The target is an ArnR1-like winged helix-turn-helix domain-containing protein from Sulfolobales, possibly just one domain of it. Its site is a largely helical surface that mixes hydrophobic and charged side chains.

Target sequence: MVKCSIEILNAILVAVYDATNGSLSAHVPLEAILRRFPGHLRGDVRRCVKELIKRGLLTLHPTRGSTTYQLTQRGLECATRLIKGEISSIEECY

Starting design, a 64-residue minibinder: MKFSSGGDKIYRKYLKRRLRRRMLEQGASPEALAALEAYFELDDEELAAAEEEFEDLFFRILFA

Every structure and binding effect described here is predicted by computation, not measured.

At the start, the binder's first helix lays Ile10, Tyr11 and Tyr14 across a target patch that includes Val14, Tyr17, Leu82 and Ile83. Binder Arg17 hydrogen-bonds to the backbone of target Leu82 and Ile83, while binder Arg18 and Arg22 pair with target Glu7. From the binder's fourth helix, Phe59 covers target Pro38 and Leu41, and Phe63 sits among target Glu7, Ile8, Ala11, Phe37 and Leu41.

Step 1, I10F/E55K/F59M/L62Y, is predicted to be deleterious. Binder Ile10, which rests on target Tyr17 and Ile83, becomes a bulkier ring, and both binder residues covering target Pro38, Glu55 and Phe59, change character. The variant cannot be placed reliably, so a poorer fit is only an inference.

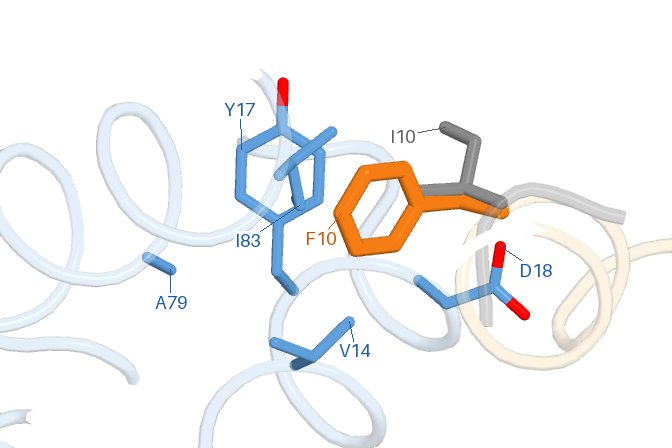
I10F overlaid on the earlier pose, with the old side chain gray, the new one orange, and target residues including Tyr17, Asp18 and Ile83 blue. Here and below, any dashes link polar atoms that lie close in one sampled model; the text goes by what most predictions agree on, which may be fewer bonds.

Step 2, G7N/I10T/Y11F/Y14Q, underperforms badly in silico. The binder gives up the Tyr11 hydroxyl that bonds to the backbone of target Arg36, and its Ile10 and Tyr14 become smaller, polar residues. No dependable complex emerges, perhaps because target Val14, Leu82 and Ile83 lose their hydrophobic cover.

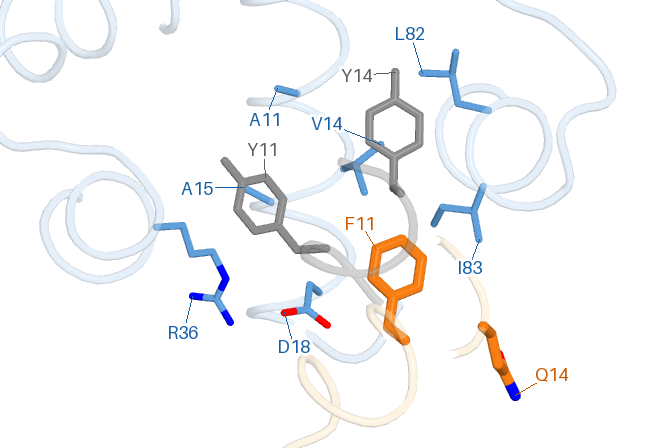
Y11F/Y14Q overlaid on the earlier pose, beside target Val14, Arg36 and Leu82.

In step 3, K9S/Y14F/R18Y/L62F, the predicted effect is strongly negative. Binder Arg18 forms a salt bridge with target Glu7 and a hydrogen bond to the backbone of target Ser88. Tyrosine cannot supply that charge, which may contribute, although the new contacts are uncertain.

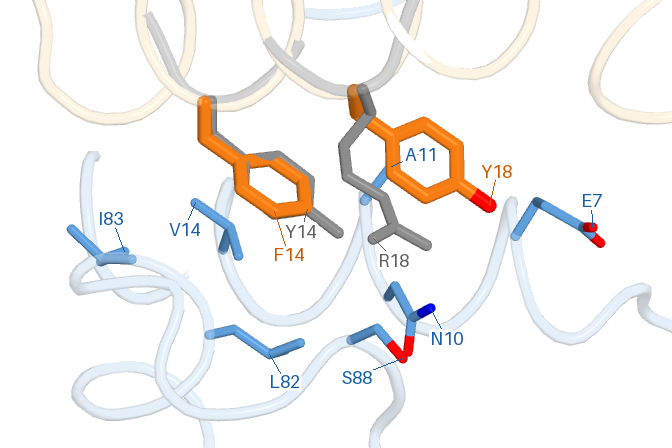
Y14F/R18Y with target Glu7, Val14, Leu82 and Ser88.

Step 4, Y11L/L42M/E52K/D56R, outperforms the start in silico and becomes the best design so far. Binder Leu11 still lies against target Val14, Ala15, Asp18 and Arg36, without tyrosine's hydrogen bond or its contact with target Ala11. Binder Arg56 likewise keeps touching target His40 without aspartate's hydrogen bond, while Met42 and Lys52 make no lasting contact. Both bonds appear dispensable, but no single swap can take the credit.

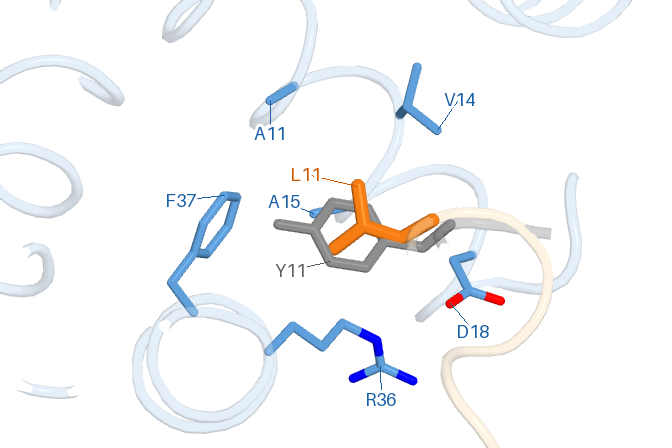
Y11L with target Val14, Ala15, Asp18 and Arg36.

Step 5, D8S/R12A/R22K/A64S, is predicted to be beneficial and is carried forward. Binder Asp8 only grazes target Asp18, whereas Ser8 bonds to it through the binder backbone, and removing a negative charge there may ease repulsion. Binder Lys22 keeps the salt bridge to target Glu7 and also leans against it. The other swaps lie off the interface, and hydrogen bonds to target Arg36 and Ser88 disappear despite the overall gain.

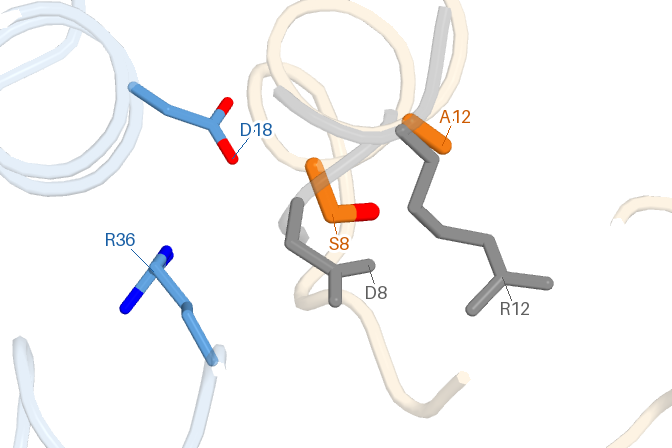
D8S/R12A with target Asp18 and Arg36.

With step 6, F3D/I10L/E55N/F63E, the design is far less likely to bind, by the model. The ring of binder Phe63 nestles against target Ile8, Ala11 and Leu41. Glutamate would bring a charge into this greasy patch, next to the like charge of target Glu7, which may be one reason no convincing pose appears.

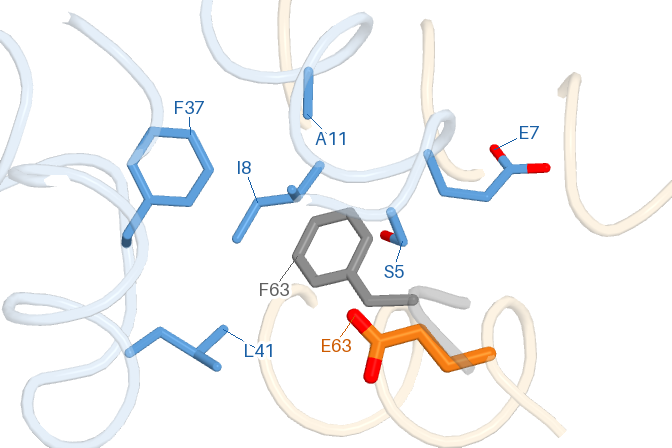
F63E with target Glu7, Ile8, Ala11 and Leu41.

Step 7, S4Q/I10M/L11N/Y14T, is expected to give a much weaker binder. Binder Leu11 and Tyr14 both cover target Val14, and asparagine and threonine offer less nonpolar surface for the job. Lost packing is a plausible cause, though the model settles on no clear arrangement.

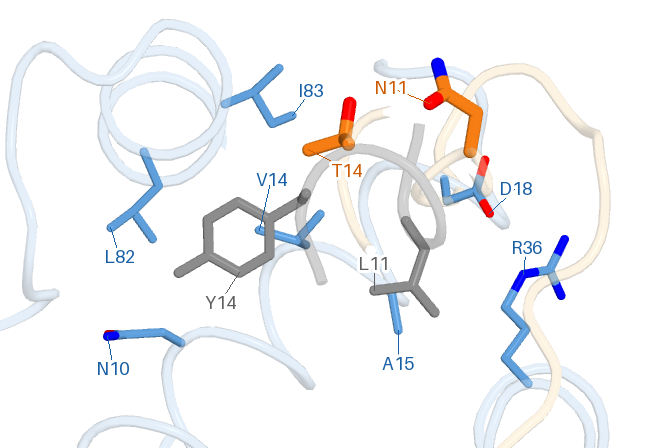
L11N/Y14T overlaid on the earlier pose, beside target Val14, Ala15 and Leu82.

Step 8, F3I/S8K/F59H/F63R, is predicted to be strongly deleterious. Binder Phe59 and Phe63, which share target Leu41, become polar or charged, and Ser8 beside target Asp18 grows into lysine. The variant's position is unresolved, but burying histidine and arginine on a hydrophobic surface would probably be costly.

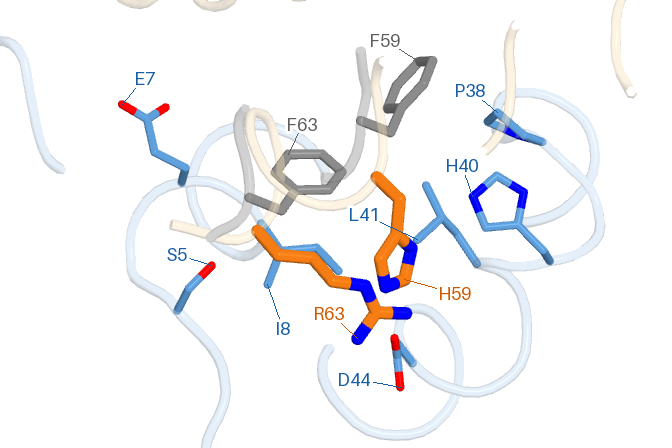
F59H/F63R overlaid on the earlier pose, beside target Ile8, Pro38 and Leu41.

For step 9, M1E/E37D, the predicted effect is large and negative. Neither binder position holds a steady contact before or after. Elsewhere, binder Lys22 loses its salt bridge to target Glu7, Arg56 leaves target His40, and the Phe63 backbone loses a hydrogen bond to target Ser5. The contacts do not explain how the swaps cause this.

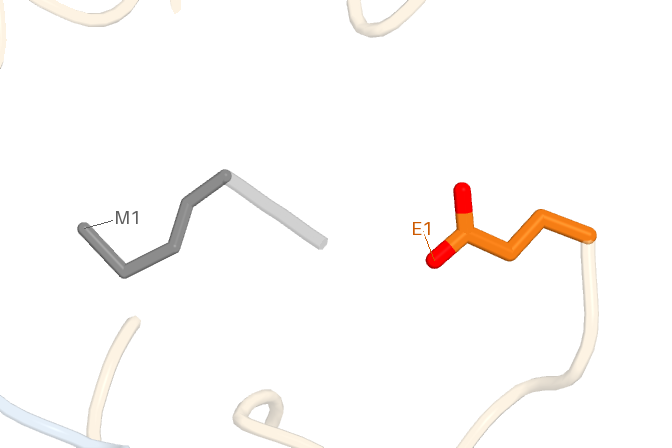
M1E with the old binder overlaid on the new pose and no target residue close enough to draw.

Step 10, L11Y/A12R, underperforms the best design so far in silico. Both swaps restore starting residues, and binder Tyr11 regains its hydrogen bond to the backbone of target Arg36, while Arg12 stays out of contact. Meanwhile, the salt bridge from binder Lys22 to target Glu7 is lost. An added hydrogen bond need not improve the interface as a whole.

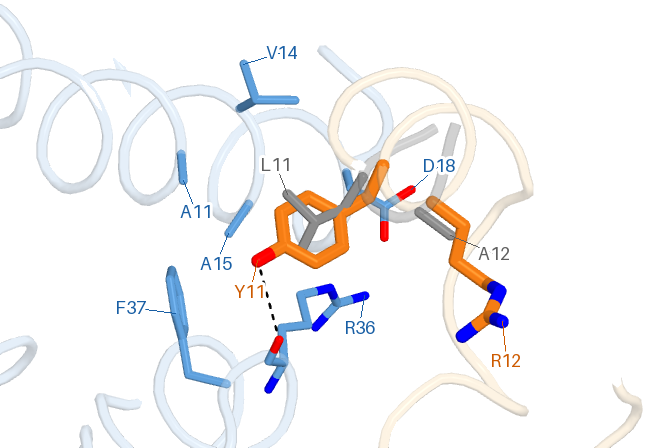
L11Y/A12R with target Val14, Ala15, Asp18 and Arg36.

Step 11, G7H/S8K/Y14M/E55A, makes binding much less likely, by the model. The binder loses the Tyr14 ring over target Val14 and Leu82, and most of the Glu55 side chain against target Pro38. Its enlarged loop residues might also crowd target Asp18, but there is no trustworthy pose to check this against.

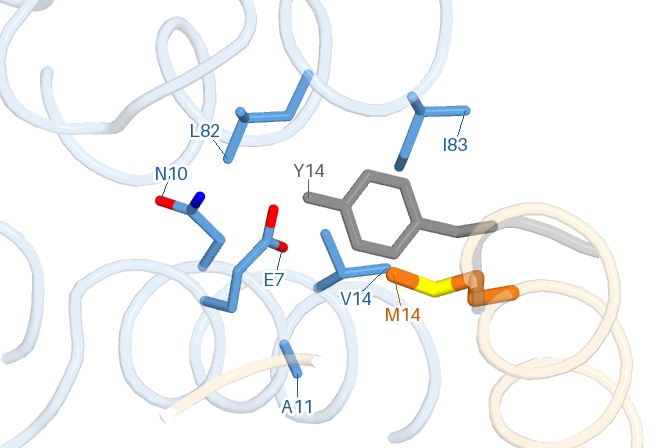
Y14M overlaid on the earlier pose, beside target Val14, Leu82 and Ile83.

Step 12, S8V/L11Y, has a strongly negative predicted effect. Both binder positions border target Asp18 beforehand, and afterward the complex is poorly defined. Since Tyr11 still allows a defined complex in step 10, suspicion falls on Val8, whose branched side chain may not suit the loop, or on the combination.

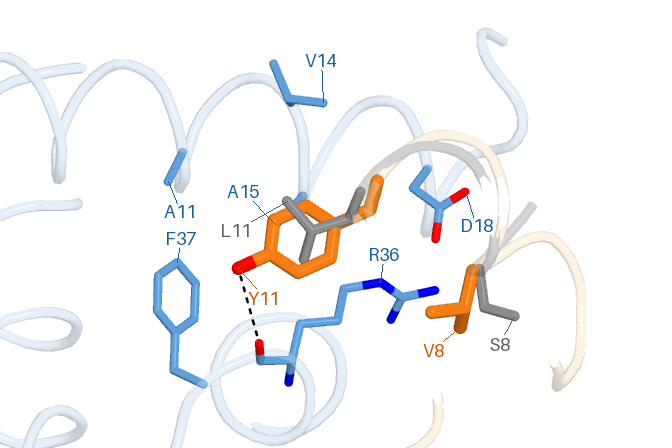
S8V/L11Y with target Val14, Asp18 and Arg36.

Step 13, G6S/R18Q/K52E/R60S, is expected to yield a weaker binder. Of the replaced binder residues, only Arg18 steadily touches the target, and neutral Gln18 loses its salt bridge to target Glu7. That is the simplest explanation, although two of the other swaps also make the binder more negative.

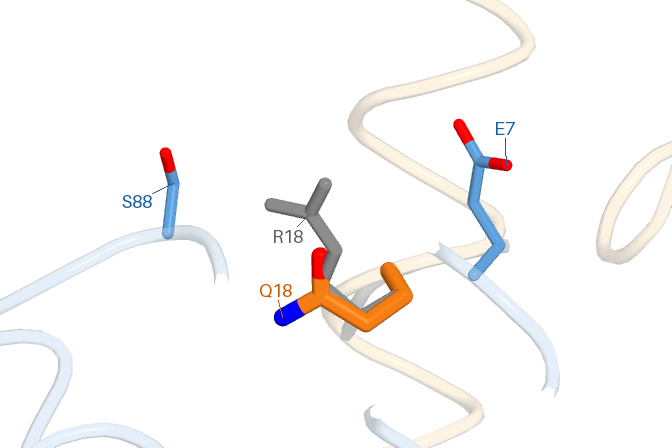
R18Q with target Glu7 and Ser88.

Step 14, S4N/L36G, has a positive predicted effect and becomes the best design so far. Neither position engages the target before or after. However, binder Met1 now settles onto target Phe37 and Pro38, and binder Lys2 forms a backbone-to-backbone hydrogen bond with target Arg35. The swaps may reposition the binder's N-terminus, though how is unclear.

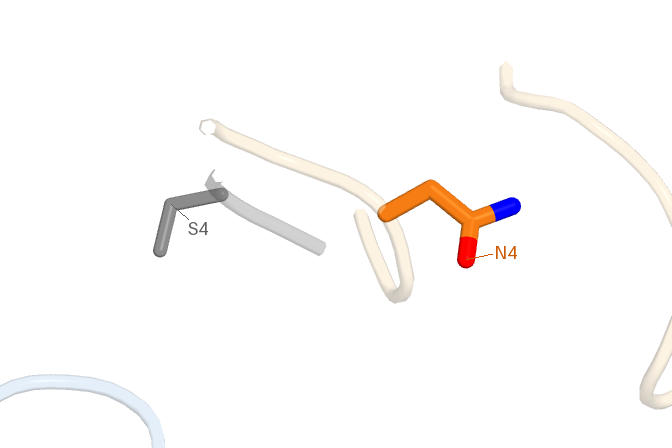
S4N with the old binder overlaid on the new pose and no target residue near enough to show.

Step 15, S8L/L11Y/Y14F/R17K, underperforms by a wide margin in silico. Binder Ser8 by now hydrogen-bonds to target Asp18 through its side chain, which leucine cannot do. Lysine may also struggle to bridge the backbone of target Leu82 and Ile83 as binder Arg17 does. Without a reliable structure, these remain possibilities.

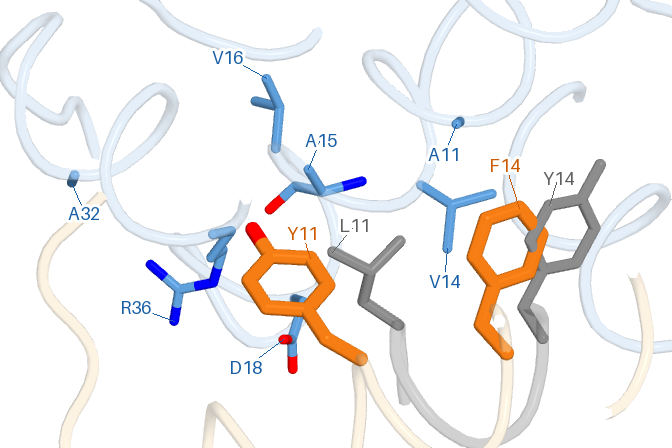
L11Y/Y14F overlaid on the earlier pose, beside target Val14, Ala15, Asp18 and Arg36.

Step 16, F3W/L11N/F59N/F63I, is predicted to be highly deleterious. Asparagines replace binder Leu11 on target Val14 and Ala15, and binder Phe59 on target Pro38 and Leu41. Binder Ile63 remains hydrophobic but lacks the broad ring. Packing from both helices probably suffers, though the new contacts cannot be assigned.

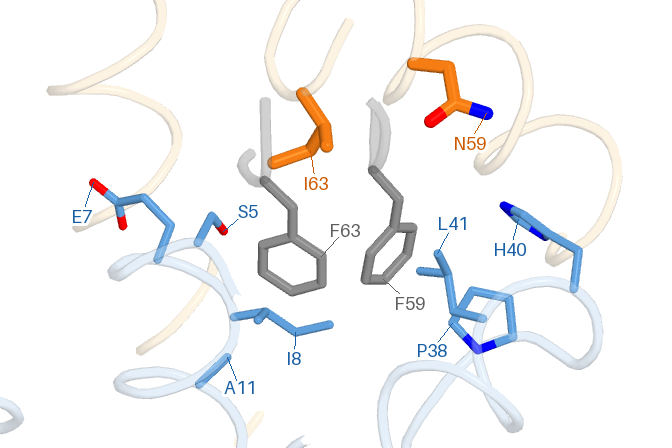
F59N/F63I overlaid on the earlier pose, beside target Ile8, Ala11, Pro38 and Leu41.

The best design overall comes from step 14 and is expected to be a far stronger binder than the start. It combines the swaps of steps 4, 5 and 14: S4N/D8S/Y11L/R12A/R22K/L36G/L42M/E52K/D56R/A64S.

Final sequence: MKFNSGGSKILAKYLKRRLRRKMLEQGASPEALAAGEAYFEMDDEELAAAEKEFERLFFRILFS

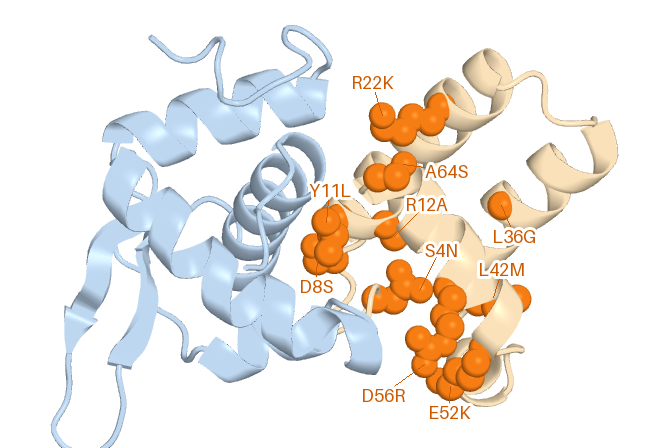
The whole final complex, with the target pale blue, the binder pale orange, and side chains that differ from the start as orange spheres.

The predictions favor a binder that covers two hydrophobic patches. Aliphatic Ile10 and Leu11 and aromatic Tyr14 of the binder cover the one around target Val14, while binder Phe59 and Phe63 cover the one around target Leu41. At the edges, they favor positive charges at binder positions 18 and 22 facing target Glu7, a small polar Ser8 beside target Asp18, and Arg17 reaching the backbone of target Leu82 and Ile83. Binder Met1, Glu55 and Arg56 add packing around target Pro38 and His40.

The predictions argue against small polar or charged replacements on either patch, larger residues at binder position 8, and removing the charges that face target Glu7. Because every step changes several residues together, these preferences are patterns across variants rather than isolated effects.